User: The target is a polysaccharide deacetylase from Alphaproteobacteria: MTYPAFTLDGYAETIRGLTDRGYRVTGFQDAVPTERHLILRHDIDQSIPRARRMAEREAAEGWCATYFVLLRTEMYNPWSRQATEDLRAMRQLGHEIGLHLDASCYADAEAMEHGAEAECRALENIIEAPVSLISFHRPAKSLLGGDRRIAGRLHTYMDRFTRDMGYSSDSRGAWRHGHPWQHEAVLQSRALQLLTHSVWWVGSEPQEPHQRLADVLDEHVERLDRDLAINNDVWSGRST

The starting minibinder is: VYIAIIIGLDYEDMYVELIRLKYEADSGGGSEEVREFLEELREYFRSSPNSEENETVIEVIEYLLSN

In silico complex, binder last:
């Protein structure tokens, strides 16, 4: 079997292959582990603009996904004007925005609980909507499975989303659990949490994961260069 | 047997798989095999170059082994 390429069209084809198998795209709150429900999850690790491009394609297909956003990252600032506009546009399309918590920023479970509450509140101000979901960027020793909420919110390591349904991911730019169409949960007609990262998919042509990251880095450098030029008379640009 | 697959995952994916493996062992009769696998995986990371990510993986494995 030939699988779709890592392009925006290939992403849509991958998801349609699941809906053609009887899967219904649902949110975290509505997914029933024993049903053919498909959670479309995205962790925004590098680029909110690329996440918006994927969100626009999903909306055009009639799908609502969940996008997890970092506050404690060096890769982007979710409260910047452009990022805020992008995240709110994604909400307007029907997608949910959750917190991507870097638990390694917190010394212990109590600190993580308070930090998660503060970060969720800040993200709620950014998107002007509730933040009801948490996923994890980096684990910490205090991170535990089970049914306990974090800061009163559902999170992606709860039993419901790990033990009780399937999980598949495109981390590092490849299908790490085999292709989703052949996933054990899909073959058993059970729910699937499908984690994808828009950085691997946003493009019209296949590219190696390294090249995808290099392009994102170039986009960030261009943004920073533009900001320097606007705000500092001494800056004459990087050569082009 | 599965160690080559697991060590090729991103840390987030690896944690999900470790949690799922533990749950399967707790619900079935394979808990000794899972414990042995977790010990082998812990040794792999202990013998790997130090990093904050590897130390955190070791801590998660140790948490799972203690249950």
């Amino acid at each position: 079997m030939t699988y779709p390429a890592f392009t925006l069209d290939g992403y849509a084809e991958t998801i349609r292959g699941l809906t053609d198998r009887g899967y219904r795209v649902t949110g975290f709150q509505d997914a029933v582990p024993t049903e053919r429900h498909l959670i479309l999850r995205h962790d925004i690790d590098q680029s909110i603009p690329r996440a918006r491009r994927m969100a626009e394609r999903e909306a055009a297909e009639g799908w609502c996904a969940t996008y997890f956003v970092l506050l404690r990252t060096e890769m982007y600032n979710p409260w910047s004007r452009q990022a805020t506009e992008d995240l709110r546009a994604m909400r307007q399309l029907g997608h949910e925005i959750g917190l991507h918590l870097d638990a390694s920023c917190y010394a212990d479970a109590e600190a993580m609980e308070h930090g998660a509450e503060a970060e969720c509140r800040a993200l709620e101000n950014i998107i002007e909507a509730p933040v009801s979901l948490i996923s994890f960027h980096r684990p910490a020793k205090s991170l535990l499975g089970g049914d306990r909420r974090i800061a009163g919110r559902l999170h992606t390591y709860m039993d419901r989303f790990t033990r009780d349904m399937g999980y598949s991911s495109d981390s590092r730019g490849a299908w790490r659990h085999g292709h989703p169409w052949q996933h054990e949960a899909v073959l058993q007609s059970r729910a699937l949490q499908l984690l994808t990262h828009s950085v691997w998919w946003v493009g019209s042509e296949p590219q190696e994961p390294h090249q995808r990251l290099a392009d994102v880095l170039d986009e960030h450098v261009e943004r920073l260069d533009r900001d320097l030029a606007i705000n500092n008379d001494v800056w004459s640009g990087r050569s082009t | 047997v599965y160690i080559a697959i697991i060590i090729g995952l991103d840390y987030e994916d690896m944690y999900v798989e470790l949690i799922r493996l533990k749950y399967e062992a707790d619900s079935g009769g394979g808990s000794e095999e899972v414990r042995e696998f977790l010990e082998e995986l812990r040794e792999y990371f202990r013998s790997s170059p130090n990093s904050e990510e590897n130390e955190t993986v070791i801590e998660v494995i140790e948490y799972l082994l203690s249950n």

Where do they meet?

Expert: The site includes the target's R138 and P139, L144, Y157, a helix bearing D159, T162 and R163, a strand with Y167 and S169, and the loop from S171 to H177. The binder mainly uses helix 2 and the loop before it, with some of helix 4. Structures and binding effects alike are computed by a model, not measured.

User: Call the best design so far the template, and compare each step with it. What do the binder replacements L9I and Y15W do?

Expert: L9 lies against the target's R176, its backbone hydrogen-bonding to R172, while Y15 rests on P139 and Y157. The pair is expected to hurt. No reliable binding arrangement emerges; tryptophan may be too bulky, though either replacement could be responsible.

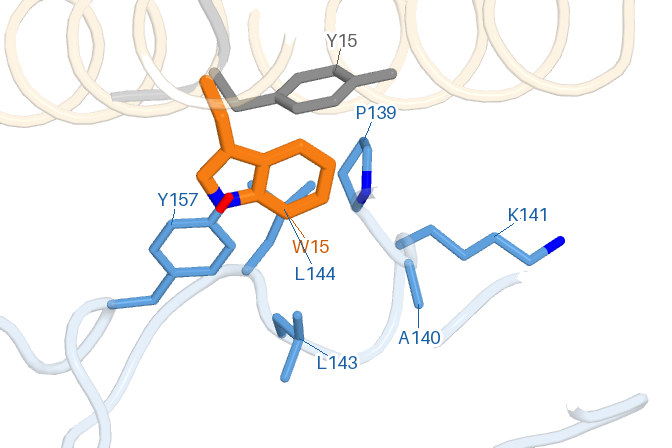
Y15W near the target's P139 and Y157, with the old side chain gray, the new one orange and target residues blue. Dashes in these pictures mark polar contacts in a single prediction; the text follows the consensus of the predictions, so the two can differ.

User: What about E12W and V16W in helix 2?

Expert: E12 sits near the target's similarly charged D43, and V16 touches Y157 and Y167. This step ranks worse. The model cannot place the binder with confidence, perhaps because the large rings crowd the interface.

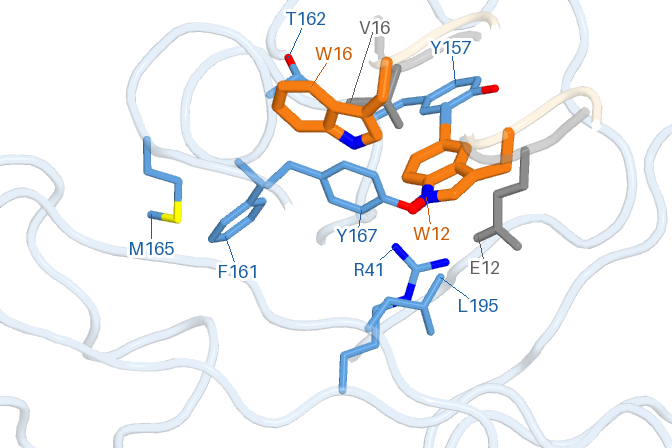
E12W and V16W with the target's R41, Y157 and Y167.

User: And Y11M, Y15G and V60I?

Expert: Of these, only Y15 has steady target contacts, with P139 and Y157. Predicted affinity is higher, and this becomes the template. M11 lies against R138 and P139, G15 hardly reaches the target, and I60 in helix 4 covers P139, A140, K141 and L144. Removing the ring may let other nonpolar groups close around P139, but the contributions cannot be separated.

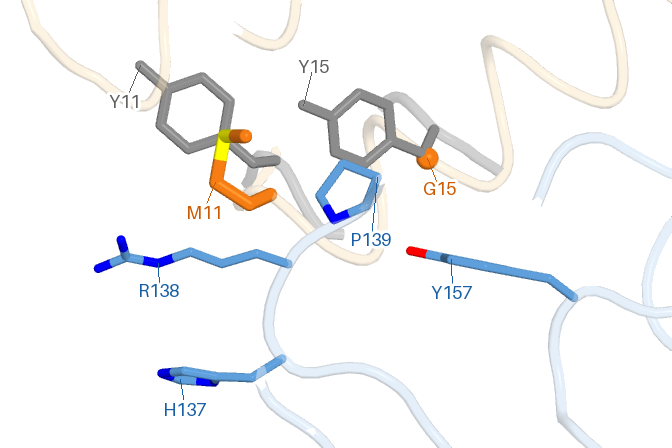
Y15G and Y11M beside the target's R138, P139 and Y157.

User: How do R20H, Y23R, V57L and E59D fare?

Expert: In the template, R20 and V57 have no steady partner. Y23 hydrogen-bonds to the target's D159 and T162 and leans on R163, while E59 pairs with K141. The set is expected to help and is carried forward. H20 bonds to the T162 backbone, D59 keeps the K141 salt bridge, and L57 makes no lasting contact. R23 retains the T162 bond and forms a salt bridge with D159, which plausibly offsets the positive charge of nearby R163.

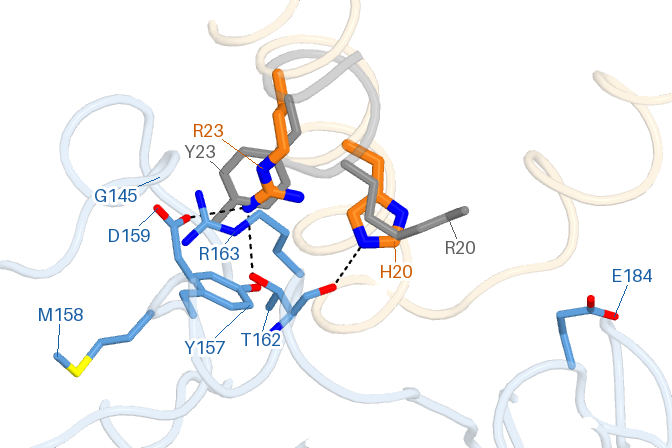
Y23R and R20H with the target's D159, T162 and R163.

User: What happens with D13W and G15V?

Expert: D13 hydrogen-bonds to the target's Y167, S169 and S171; G15 only grazes P139, L144 and Y157. The step ranks far worse. W13 lies against T162, Y167 and H177, V15 meets P139 and Y157, and the binder's D10 takes over bonding to Y167 and S169. Tryptophan cannot accept hydrogen bonds from hydroxyls as a carboxylate does, a likely cost, and valine may add crowding.

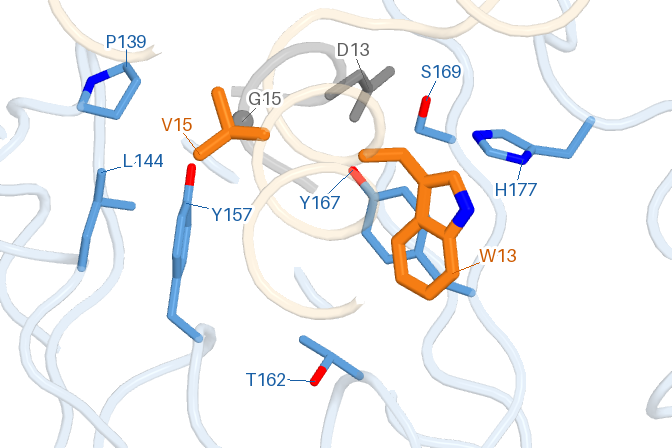
D13W and G15V with the target's P139, Y157, Y167 and S169.

User: Suppose the replacements are L9I, D10Y and D13A.

Expert: L9 touches the target's R176, D10 bonds to S171 through both backbone and side chain, and D13 engages the hydroxyl cluster. Predicted affinity is much lower. The complex is too uncertain to read, but removing both aspartates probably dismantles the polar network around S171.

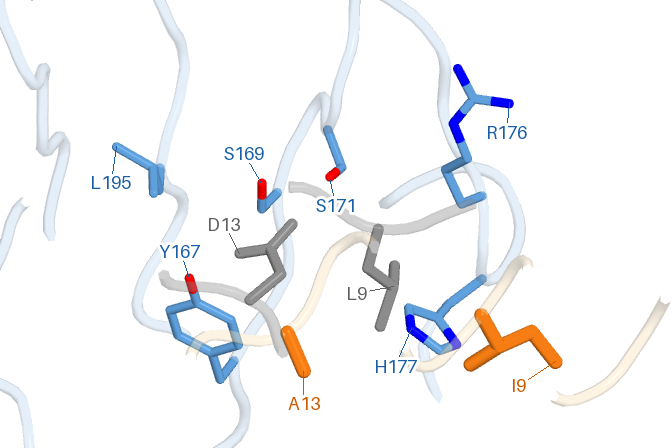
D13A and L9I laid onto the template's pose, near the target's Y167, S169, S171 and R176.

User: What of M11I, I19L, R23W and G29I?

Expert: M11 contacts the target's R138 and P139, I19 contacts L144 and Y157, and R23 pairs with D159. G29, in a loop, has no steady partner. Together they are expected to hurt. I11 and L19 keep the same partners, and I29 gains none. W23 rests on T162 and R163 without the salt bridge or hydrogen bond, which may explain part of the decline.

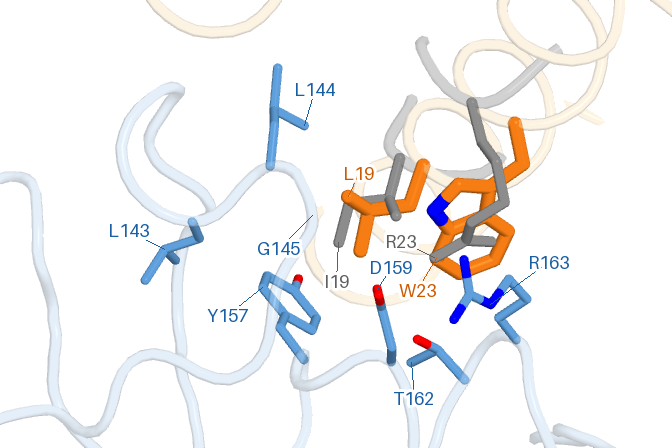
I19L and R23W with the target's L144, Y157, D159 and R163.

User: How about I5P, E12F and D13N?

Expert: I5 in helix 1 brushes the target's R176. E12 now forms a salt bridge with R41 and bonds to T156 and Y157, while D13 holds its hydroxyl partners. This is predicted to be severely damaging, and no dependable pose results. Both negative charges disappear, and proline may also disrupt the helix.

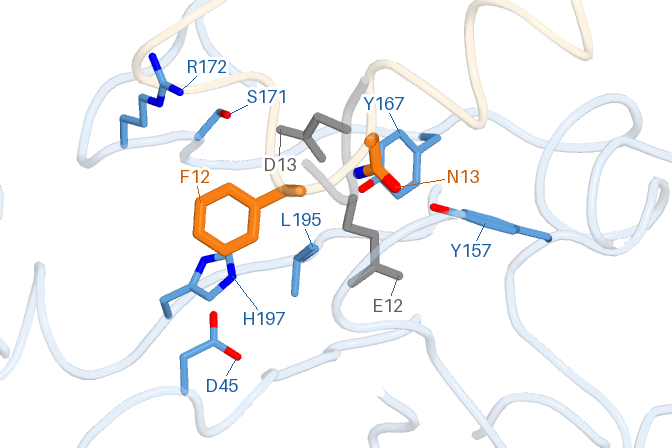
E12F and D13N laid onto the template's pose, near the target's Y157, Y167 and S171.

User: And E53D with T56V, in helix 4?

Expert: E53 only skims the target's R138 and R172, and T56 skims P139. The pair ranks better and gives the new template. D53 forms a salt bridge with R138, so the shorter acid may position its charge better. V56 has just light contact with S104 and P139, though a methyl in place of a hydroxyl may suit the proline ring.

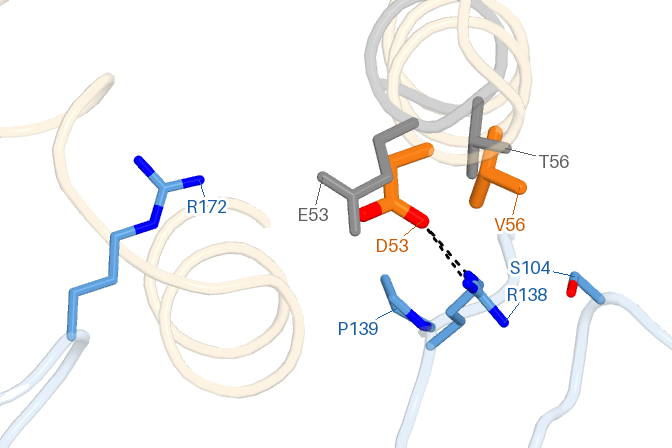
E53D and T56V with the target's S104, R138 and P139.

User: What do G8E, L9E, D13Y and L64G do?

Expert: G8 lightly meets the target's S171, R172 and R176, and L9 lies on R176 and H177. D13 bonds to the hydroxyls, and L64 touches L144. Predicted affinity falls sharply. The binder's placement is uncertain; losing D13 along with the leucine packing probably outweighs any attraction between the glutamates and nearby arginines.

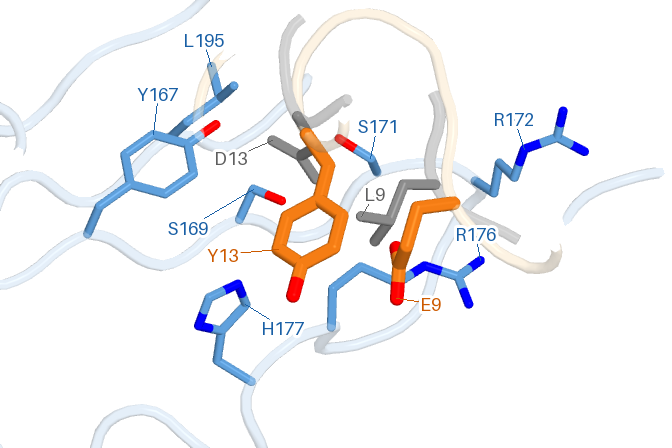
D13Y and L9E near the target's Y167, S169, S171 and R176.

User: What about D13E, L18I and R23V?

Expert: D13 bonds to the target's Y167, S169 and S171, L18 grazes L144, and R23 pairs with D159. The combination is expected to hurt badly, with no trustworthy complex to inspect. Glutamate keeps the charge but may overreach the hydroxyls, and valine cannot form R23's salt bridge.

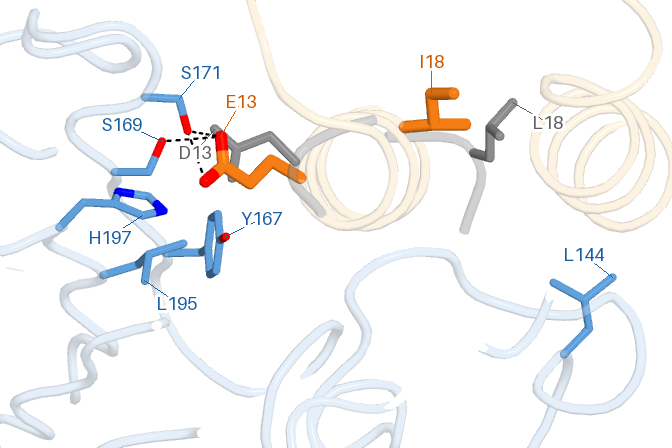
D13E and L18I with the target's L144, Y167, S169 and S171.

User: And V1M, G8A and E52I?

Expert: V1 has no steady contact, G8 sits loosely by the target's R172 and R176, and E52 barely reaches S104. The step is predicted to be advantageous, so the template takes all three. The backbone of A8 bonds to R172, I52 leans on R138, and M1 stays free. Alanine may steady the end of helix 1, while isoleucine may suit arginine's hydrocarbon stem.

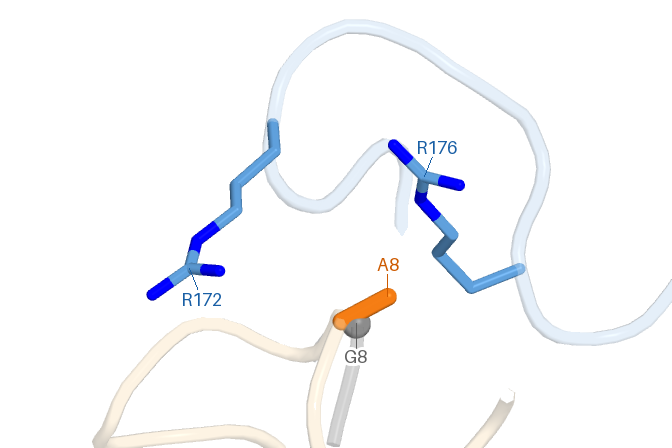
G8A beside the target's R172 and R176.

User: How do I7V, I19L and S51T compare?

Expert: The backbone of I7 bonds to the target's R172, and I19 nestles against L144, Y157 and T162. S51 has no steady partner. This ranks worse. V7 loses its bond, L19 loses Y157, and T51 gains nothing. The binder's V56 and Y63 also slip off P139 and L144, suggesting a looser fit.

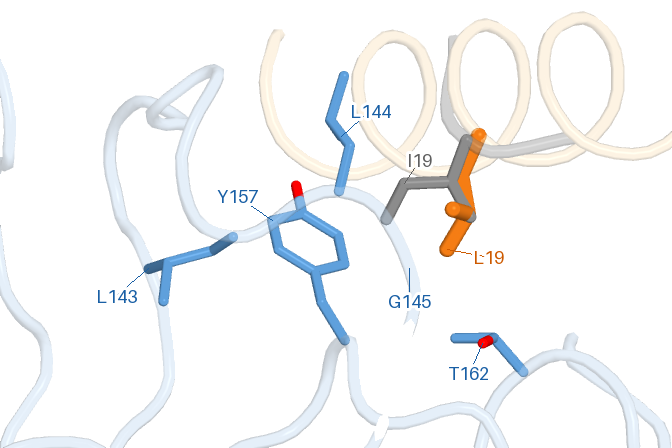
I19L among the target's L144, Y157 and T162.

User: What happens with L9A, D10I, G15H and E17Q?

Expert: L9 rests on the target's R176 and D10 bonds to S171, while G15 lightly touches P139 and Y157, and E17 brushes H177. Predicted affinity is far lower, and the model finds no convincing arrangement. Isoleucine has no side-chain hydrogen bond to offer, and histidine returns bulk to position 15; either could matter.

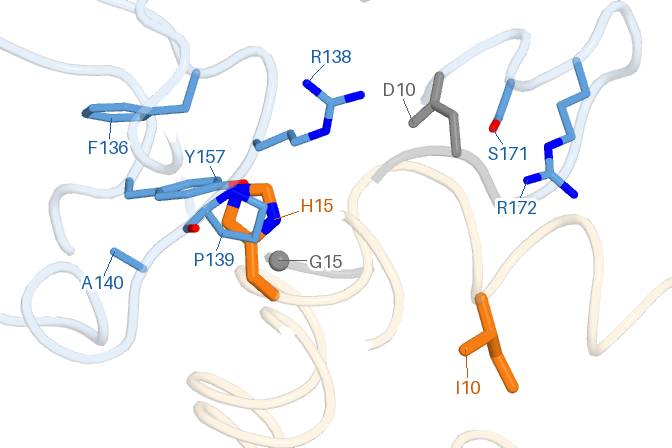
D10I and G15H laid onto the template's pose, with the target's P139, Y157 and S171.

User: What about just I7V and I19L?

Expert: I7 bonds to the target's R172, and I19 touches L144, Y157 and T162. The pair is expected to hurt even without S51T. V7 keeps the backbone bond this time, but L19 trades Y157 for G145, and the binder's K22 and I60 lose L144. That casts suspicion on position 19 without isolating it.

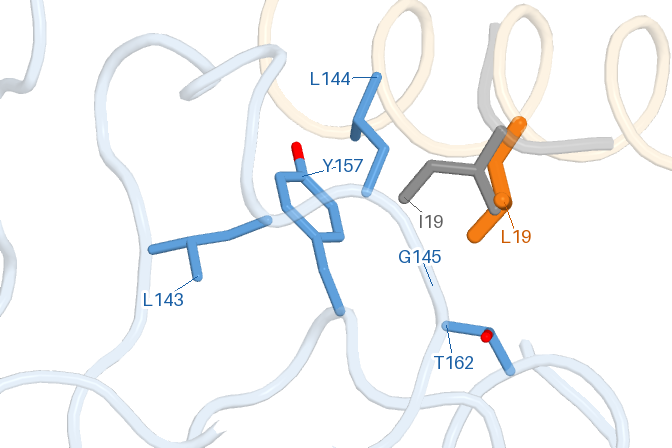
I19L with the target's L144, G145, Y157 and T162.

User: And D13E, V56Q, D59S and Y63Q?

Expert: D13 holds the hydroxyl cluster. In helix 4, V56 lies on the target's P139, D59 pairs with K141, and Y63 covers K141 and L144. The result ranks much worse, and its pose is unreliable. Both contact regions change at once, so the longer acid, the missing salt bridge and reduced nonpolar packing could all contribute.

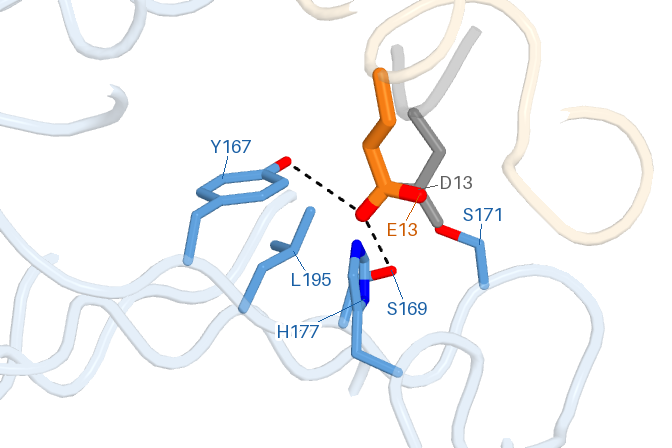
D13E beside the target's Y167, S169 and S171.

User: What does I19L do alongside E55L?

Expert: I19 contacts the target's L144, Y157 and T162, whereas E55 has no steady contact. Predicted affinity is lower. L19 retains only L144, and L55 finds no partner. Every step containing I19L ranks worse, even the one that preserves its Y157 contact, so isoleucine's branching near the backbone probably fits this spot better.

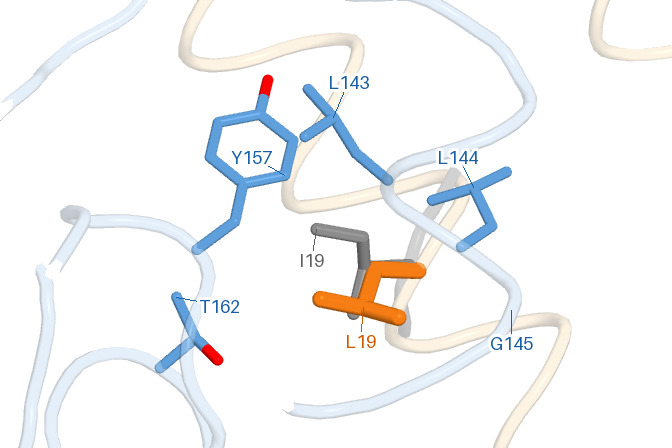
I19L near the target's L144, Y157 and T162.

User: How about D10L, E17D, D59H and Y63A?

Expert: D10 bonds to the target's S171, E17 grazes H177, D59 pairs with K141, and Y63 lies over K141 and L144. This is predicted to be highly damaging. No clear binding mode remains, plausibly because a hydrogen bond, a salt bridge and aromatic packing are given up together.

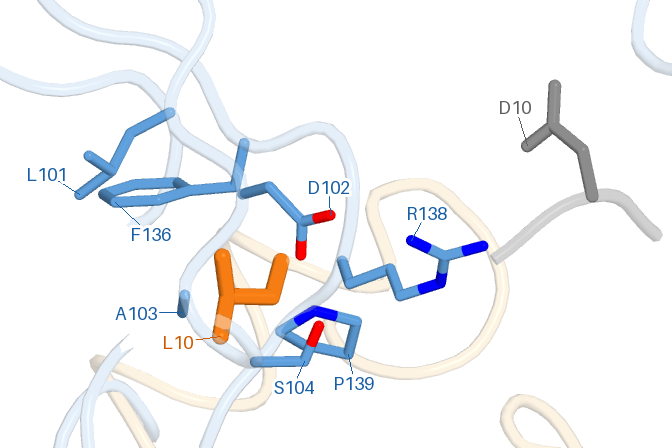
D10L laid onto the template's pose, with the target's F136, R138 and P139.

User: Which design ranks best overall, and what does this target want?

Expert: The template formed by the V1M, G8A and E52I step ranks best, far above the start, and its predicted interface is confident: MYIAIIIALDMEDMGVELIHLKREADSGGGSEEVREFLEELREYFRSSPNSIDNEVLIDIIEYLLSN

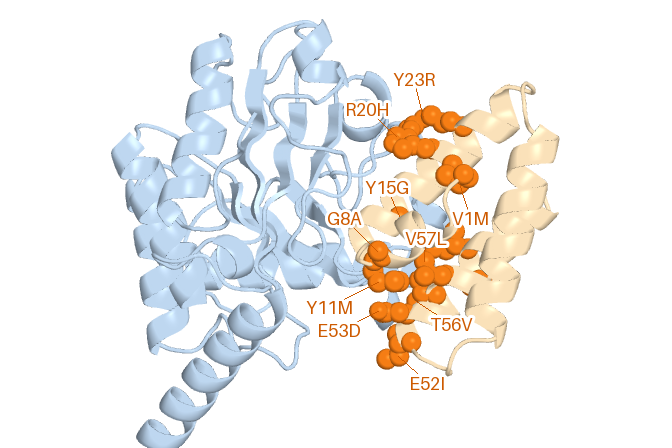
The final complex, with the target pale blue, the binder pale orange and side chains that differ from the start as orange spheres.

The predictions favor short acids at binder positions 10 and 13, with D10 bonding to the target's S171 and D13 to Y167, S169 and S171. Beside them, L9 lies on R176, and the backbone at positions 7 and 8 bonds to R172. They also favor complementary charges: binder E12 with target R41, R23 with D159, D53 with R138, and D59 with K141.

Nonpolar packing supplies the rest. The binder's M11, I52 and V56 gather around the target's R138 and P139, V16 and I19 meet Y157, and I60, Y63 and L64 cover L144. Glycine at 15 appears to leave useful room.

The predictions argue against replacing D10 or D13, even with glutamate or asparagine at 13, and against larger side chains at 15, aromatic rings at 12, leucine at 19, or losing arginine at 23. Each of these preferences is inferred from replacements made in groups.